Student: The target is a nuclear transport factor 2 family protein from Actinomycetota, possibly a single domain of it.

Its sequence is: MTPQEIAEKHINAVSAGDPVLMAADYADDAILIRGSDTYFGKTEIYGYFKSVPERLGTAEVEFTNVEIKGNTIVFDWRISNSSANASGQDHLVIANGLIVKQEVFLKESDF

The starting minibinder, 68 residues long, is: GIPFDDTPEARALRARHKRRVQRHLRGPALRMSQDDAVAELRRLGRRYLRRRAALLERYDRENGLLPR

In silico complex, binder last:
């Protein structure tokens, strides 16, 4: 899959709230970094995605921009359908048609 | 007994791995190509997963979940 195809599939998976689909395009040895937390391999990343519905409650993720830079996907997102003011930017690195690294940058907690 | 991930050994292994990842991100990763920096992160991750698997197998034997 191209980075653009992966981006479209990932956005759809997040919108569906389906952790299986959200993790589907990650390499078995992919790395997800969110602040001081690190999730190693598809199994831990799937576990992280299973926690997302609890953290969102009734809110939804809105993707406000998607940019492809070579083998990197950059997502800008915010929480919608609630009064919450949360937003962030994710950088995903693609290799061999799979996501191999993701780094989550929270705009509200940018140090 | 206590769950595997809550054992002192499993916690220590994960903490050491997190420190190695953070050291890489704050130094070497900034001085290499993105591809090389990601390859190193994956190598560190595979090392961690291999060591964790060995530790889990020992835990399972000690708790009677696998043959000796």
């Amino acid at each position: 899959m191209t980075p653009q195809e992966i981006a479209e599939k990932h956005i759809n998976a997040v919108s569906a709230g389906d952790p299986v689909l959200m993790a589907a395009d990650y390499a078995d040895d992919a790395i997800l970094i969110r602040g001081s937390d690190t999730y190693f391999g598809k199994t831990e990343i799937y576990g992280y995605f299973k926690s997302v519905p609890e953290r969102l409650g009734t809110a939804e993720v809105e993707f406000t921009n998607v940019e492809i830079k070579g083998n990197t996907i950059v997502f800008d997102w915010r929480i919608s359908n609630s009064s919450a003011n949360a937003s962030g930017q994710d950088h995903l690195v693609i290799a061999n048609g799979l996501i191999v690294k993701q780094e989550v940058f929270l705009k509200e907690s940018d140090f | 007994g206590i769950p595997f991930d809550d054992t002192p050994e499993a916690r220590a292994l994960r903490a050491r791995h997190k420190r190695r990842v953070q050291r890489h991100l704050r130094g070497p990763a900034l001085r290499m190509s993105q591809d090389d920096a990601v390859a190193e992160l994956r190598r560190l991750g595979r090392r961690y997963l291999r060591r964790r698997a060995a530790l889990l197998e020992r835990y399972d034997r000690e708790n009677g979940l696998l043959p000796r």

What is the site like?

Tutor: It is mostly strands and loops. The target's Ile31, Ile33 and Phe40 offer nonpolar surface, among polar residues such as Asp29, Ser36, Thr38, Lys101 and, on a helix, Glu44. The binder meets it with two helices. Every structure and outcome here is computed, and none is measured.

Student: What would you expect p.His17Arg and p.Gly45Asn, made together in the binder, to do to binding?

Tutor: Probably strengthen it. The binder's His17, in helix 1, and Gly45, in helix 2, only graze the target's Phe40. Arg17 and Asn45 both pack against that ring, and Arg17 forms a salt bridge with the target's Glu44. The pose shifts: the binder's Arg14 loses its links to Thr38 and Glu44, while its Gln22 reaches Ser36. This variant cannot divide the credit between the substitutions, and both enter the working design.

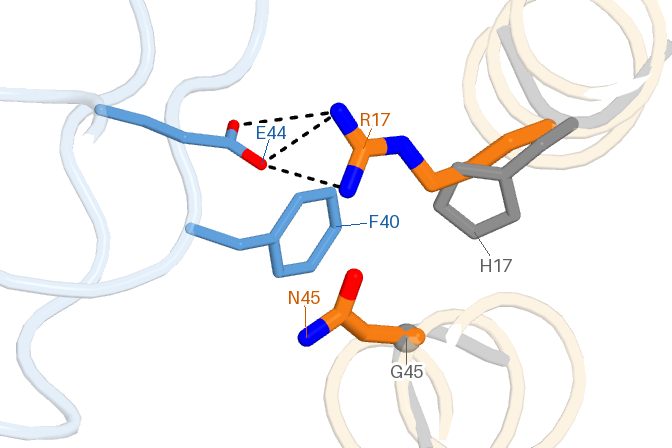
Substitutions p.His17Arg and p.Gly45Asn near Phe40 and Glu44, the old binder overlaid on the new pose, with old side chains gray, new ones orange and target residues blue. These views use one predicted model apiece and draw its polar contacts as dashes; the text counts only contacts that most of the models share.

Student: What does p.Arg42His do to affinity for the target?

Tutor: It raises the predicted affinity. The binder's Arg42, in helix 2, packs against the target's Asp29 and Ile31, with a salt bridge to Asp29 and a hydrogen bond to its backbone. His42 keeps only the packing, so the contacts don't explain the gain, though a compact ring may cost less to immobilize than a long, flexible chain. His42 joins the working design.

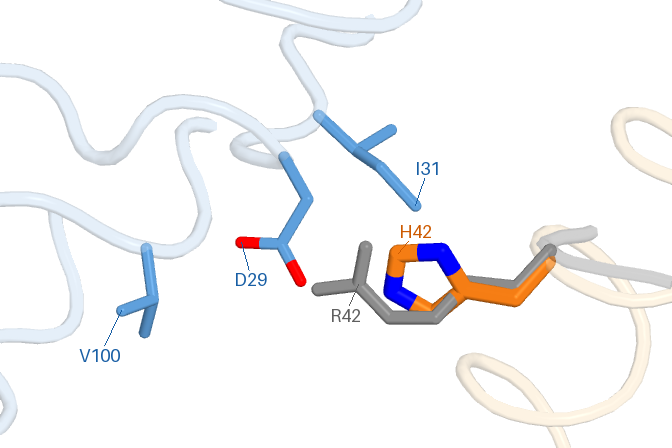
Substitution p.Arg42His with the target's Asp29, Ile31 and Val100.

Student: Does p.Leu25Gln weaken or strengthen binding?

Tutor: It weakens predicted binding greatly. The binder's Leu25, in helix 1, rests against the target's Ile33, while the glutamine variant finds no reliable pose. A polar amide is presumably a poor partner for a side chain that offers no hydrogen bonds. Leu25 stays.

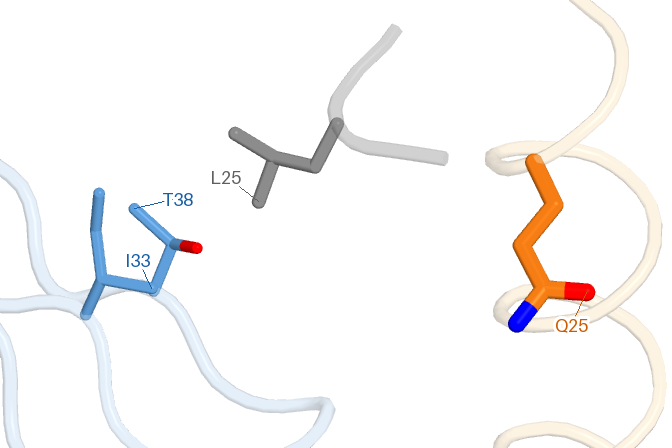
Substitution p.Leu25Gln, overlaid on the earlier pose, with the target's Ile33 and Thr38.

Student: Does p.Asn45Ile make this a better binder?

Tutor: No, a far worse one in the prediction. The binder's Asn45 lies against the target's Phe40, and with isoleucine the complex has no dependable arrangement. A nonpolar residue might seem ideal beside an aromatic ring, but isoleucine branches close to the backbone and may not fit where a flat amide does. Asn45 stays.

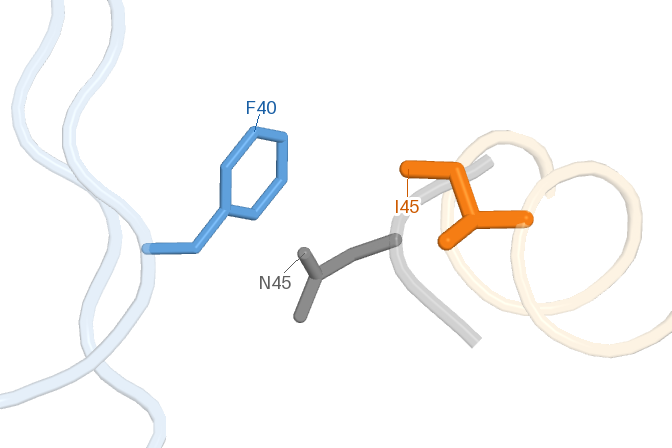
Substitution p.Asn45Ile, overlaid on the earlier pose, with the target's Phe40.

Student: What should I expect from p.Leu25Arg together with p.Asn45Ser?

Tutor: Probably much weaker binding. The binder's Leu25 and Asn45 cover the target's Ile33 and Phe40, and without them its placement is uncertain. Arginine brings charge to a nonpolar contact, and serine may be too short to cover the ring. Either or both could be responsible, and neither is kept.

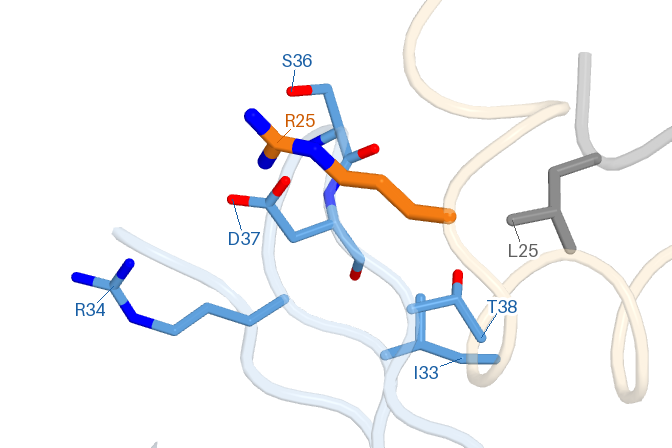
Substitution p.Leu25Arg, overlaid on the earlier pose, with the target's Ile33, Arg34, Ser36, Asp37 and Thr38.

Student: How does p.Asn45Gly affect affinity?

Tutor: It sharply reduces the predicted affinity, leaving no trustworthy pose. Glycine has no side chain to lay against the target's Phe40, and it tends to loosen helices. Because this restores the starting residue and changes nothing else, it shows that the working design depends on its Asn45, which remains.

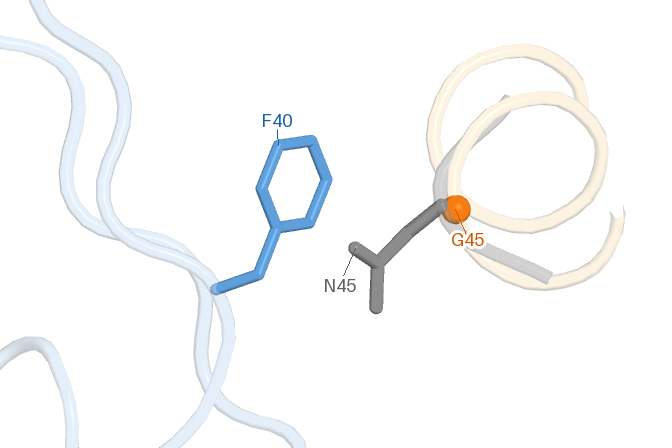
Substitution p.Asn45Gly, overlaid on the earlier pose, with the target's Phe40.

Student: Do p.Val38Asp and p.Asn45Glu together weaken or strengthen binding?

Tutor: They are predicted to weaken it greatly. In helix 2, the binder's Val38 packs against the target's Lys101, and Asn45 against Phe40. Aspartate might in principle pair with the lysine, but no convincing pose emerges. Putting charges into packing contacts may cost too much lost hydration, though the two effects can't be separated. Both are dropped.

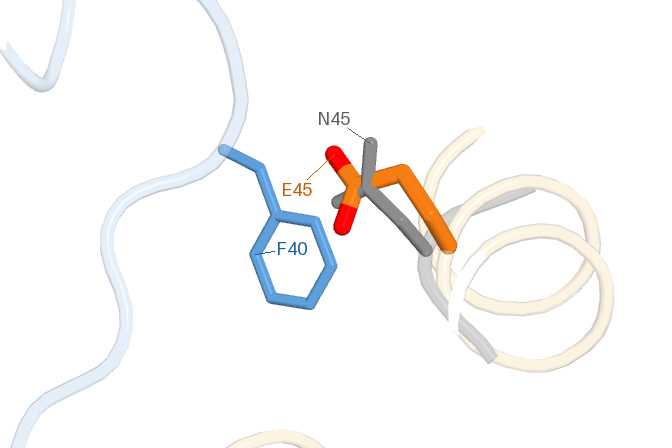
Substitution p.Asn45Glu, overlaid on the earlier pose, with the target's Phe40.

Student: Is the binder better with p.Arg17His?

Tutor: No, it is predicted to be far worse. The binder's Arg17 both packs against the target's Phe40 and pairs with Glu44, and the return to histidine leaves no settled pose. Histidine is shorter and mostly uncharged, so it probably cannot do both jobs. The working design therefore relies on Arg17 as well as Asn45, and keeps it.

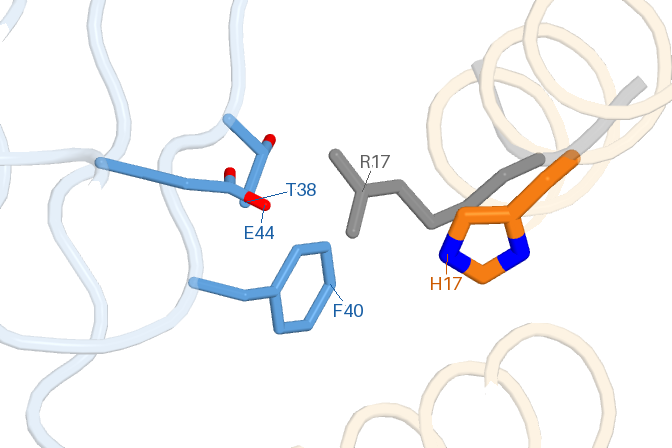
Substitution p.Arg17His, overlaid on the earlier pose, with the target's Thr38, Phe40 and Glu44.

Student: What would you expect p.Asn45Phe to do to the strength of binding?

Tutor: Probably weaken it a great deal. Aromatic rings often stack well, but exchanging the binder's amide for a ring beside the target's Phe40 leaves the docking unresolved. The gap between helix 2 and Phe40 may be too narrow for it. Asn45 is retained.

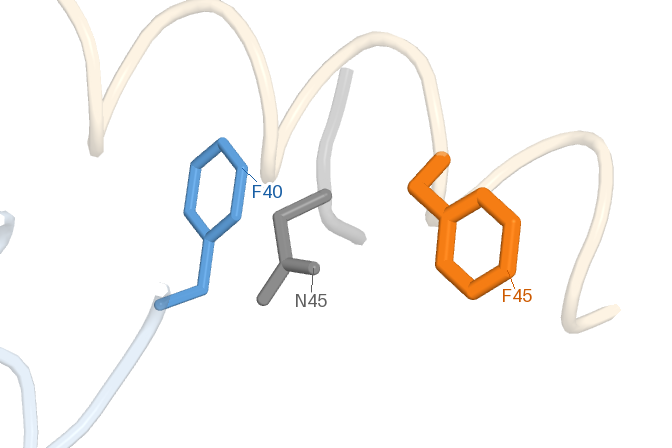
Substitution p.Asn45Phe, overlaid on the earlier pose, with the target's Phe40.

Student: What does p.His42Leu do to affinity?

Tutor: It reduces the computed affinity by a wide margin. The binder's His42 packs against the target's Asp29 and Ile31, whereas Leu42 meets Val100 in a shifted pose. The binder's Arg14 regains Thr38 and Glu44, and its Lys18 trades packing on Ser36 for a backbone hydrogen bond, but its Leu41 comes off Phe40. Leucine may be a poor neighbor for charged Asp29, and the new polar links apparently don't repay the lost packing. His42 stays.

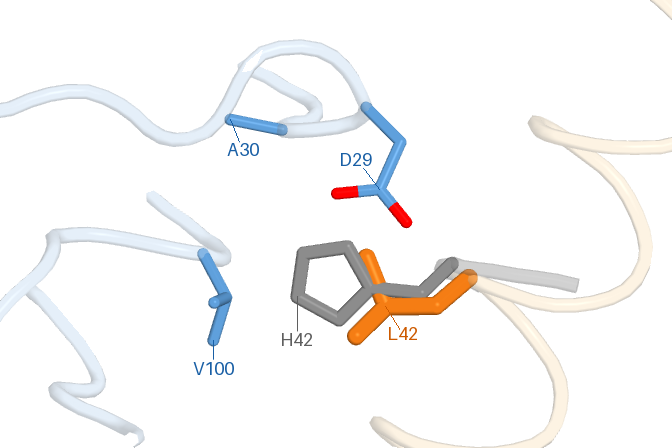
Substitution p.His42Leu, the old binder overlaid on the new pose, with the target's Asp29, Ala30 and Val100.

Student: Does p.Asn45Trp strengthen binding or weaken it?

Tutor: It weakens it severely in the prediction. Where the binder's Asn45 sits against the target's Phe40, tryptophan yields no credible complex. It is the largest side chain, so crowding is a plausible cause, as with phenylalanine. The working design is unchanged.

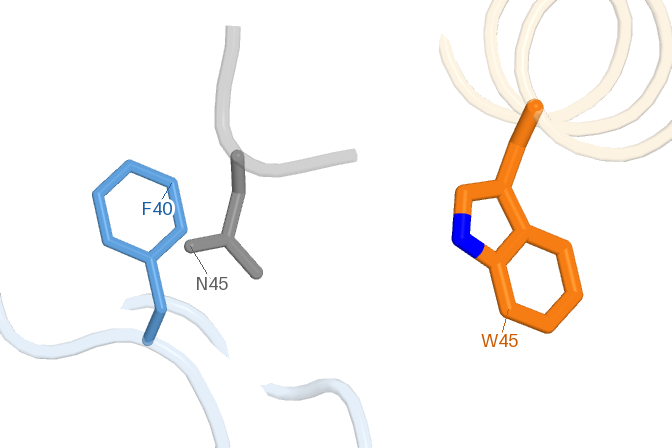
Substitution p.Asn45Trp, overlaid on the earlier pose, with the target's Phe40.

Student: Does p.Leu25Ile make a better binder?

Tutor: No, a worse one as modelled, though the loss is smaller than with glutamine. The binder's Ile25 still packs against the target's Ile33, so the contacts alone don't explain it. Nonpolar character seems to preserve the pose, while leucine's shape may fit more closely or suit the helix better. Leu25 is kept.

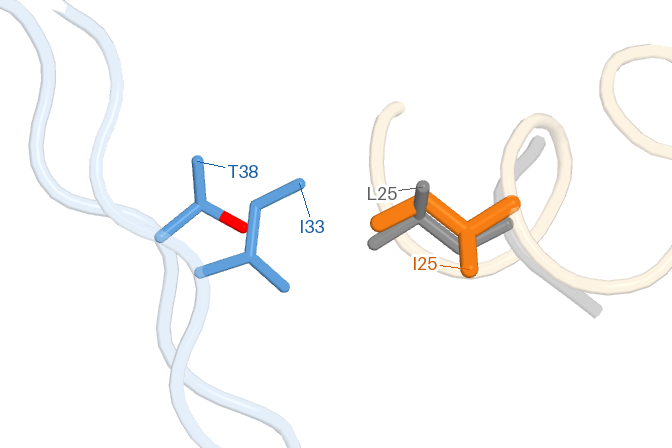
Substitution p.Leu25Ile with the target's Ile33 and Thr38.

Student: What is p.Leu30Pro likely to do to binding?

Tutor: Probably weaken it. Position 30, in the binder's helix 1, has no consistent contact with the target as either leucine or proline, so any effect is presumably indirect. Proline restricts the backbone and lacks the amide hydrogen that helices use, which could disturb how the binder presents its other residues. Leu30 remains.

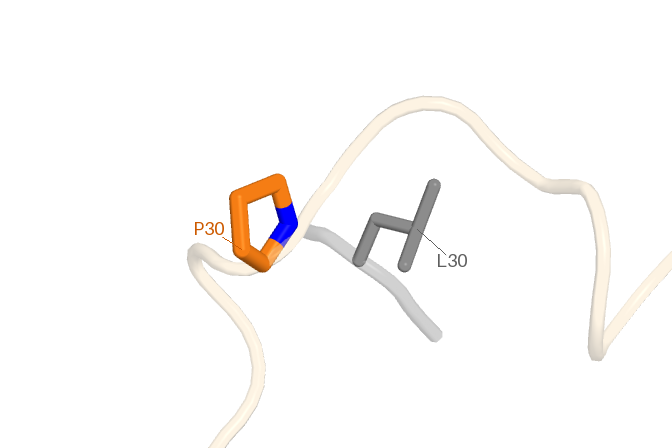
Substitution p.Leu30Pro, the old binder overlaid on the new pose, with no target residue near enough to draw.

Student: What effect does p.Gln22Asn have on affinity?

Tutor: It raises the predicted affinity. The binder's Gln22, in helix 1, only brushes Ser36 in a target loop. Asn22 packs against that serine and hydrogen-bonds to its backbone. The same amide on a chain one carbon shorter seems better placed for the bond. Asn22 enters the working design.

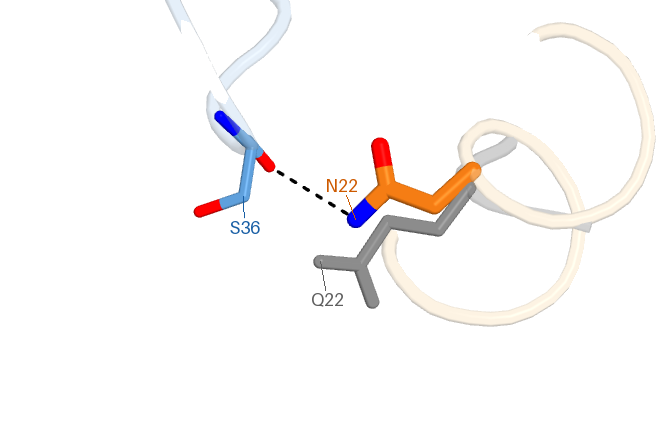
Substitution p.Gln22Asn with the target's Ser36.

Student: With Asn22 in place, does p.Asn45Gly weaken or strengthen binding?

Tutor: It again weakens predicted binding greatly. The packing of the binder's Asn45 against the target's Phe40 gives way to an uncertain pose. The added hydrogen bond at Ser36 apparently cannot make up for removing this side chain, so Asn45 stays.

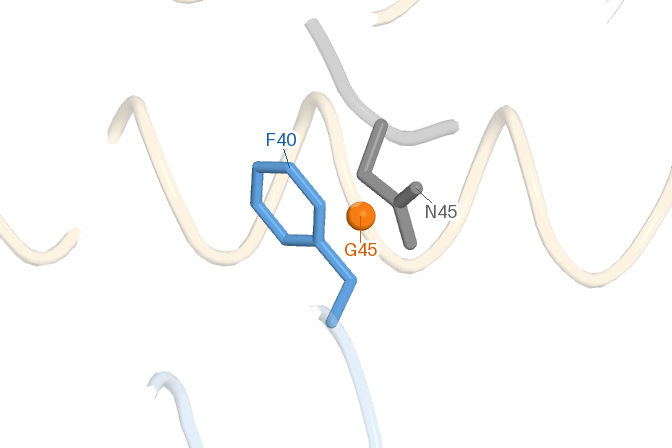
Substitution p.Asn45Gly with the target's Phe40.

Student: Does p.Asn45Tyr make this binder any better?

Tutor: No, it is predicted to be far worse, with no reliable placement on the target. Tyrosine can hydrogen-bond, as asparagine can, but it brings another bulky ring to the target's Phe40. Smaller, branched and aromatic replacements all fare badly, which suggests a need for asparagine's particular size and polarity, although its packing contact alone doesn't establish why. Asn45 is kept.

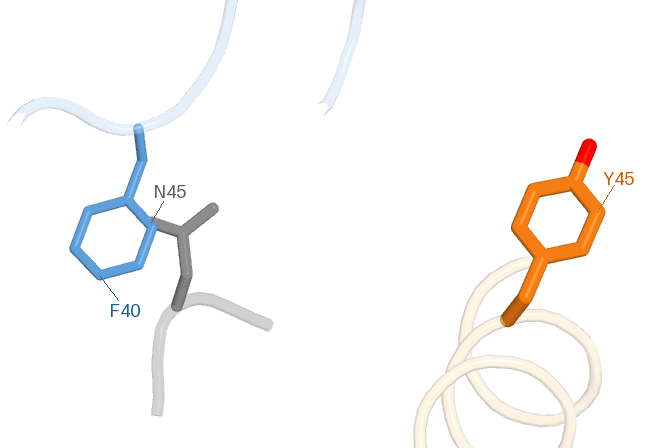
Substitution p.Asn45Tyr, overlaid on the earlier pose, with the target's Phe40.

Student: Which design is best overall?

Tutor: The one carrying p.His17Arg, p.Gln22Asn, p.Arg42His and p.Gly45Asn. It is predicted to bind far better than the starting design, and its interface is modelled with confidence.

Its sequence is: GIPFDDTPEARALRARRKRRVNRHLRGPALRMSQDDAVAELHRLNRRYLRRRAALLERYDRENGLLPR

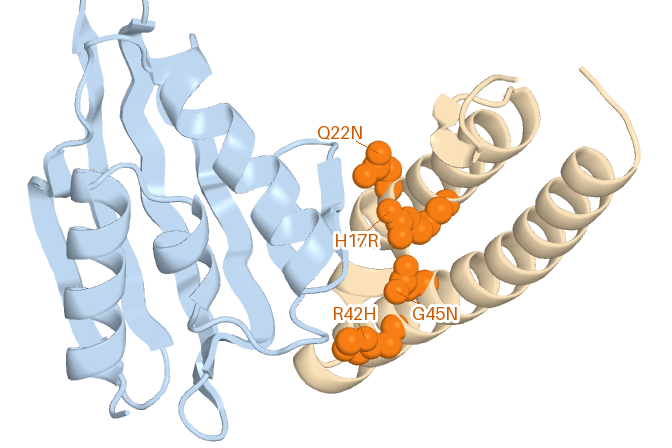
The whole final complex, with the target pale blue, the binder pale orange and the side chains that differ from the start as orange spheres.

Student: What does this target want from a binder?

Tutor: The predictions favor surrounding the target's Phe40, here with the binder's Arg17, Val21, Leu41 and Asn45. Position 17 does best with a long, positive side chain that also reaches the target's Glu44, and position 45 with asparagine's small, neutral amide.

Around that center, they favor nonpolar leucine at binder position 25 against the target's Ile33, histidine at 42 against Asp29 and Ile31, and a short amide at 22 for the backbone of Ser36. The binder's Lys18 also forms a salt bridge with Asp37 and its Val38 packs against Lys101, though neither is varied alone.

They disfavor glycine, isoleucine or aromatic rings at binder position 45, histidine at 17, glutamine or even isoleucine at 25, leucine at 42 and proline at 30. Charges at 25, 38 and 45 are suspect too, but appear only in paired substitutions. Overall, the predictions favor side chains that closely match their patch of target over those that simply add bulk or nonpolar surface.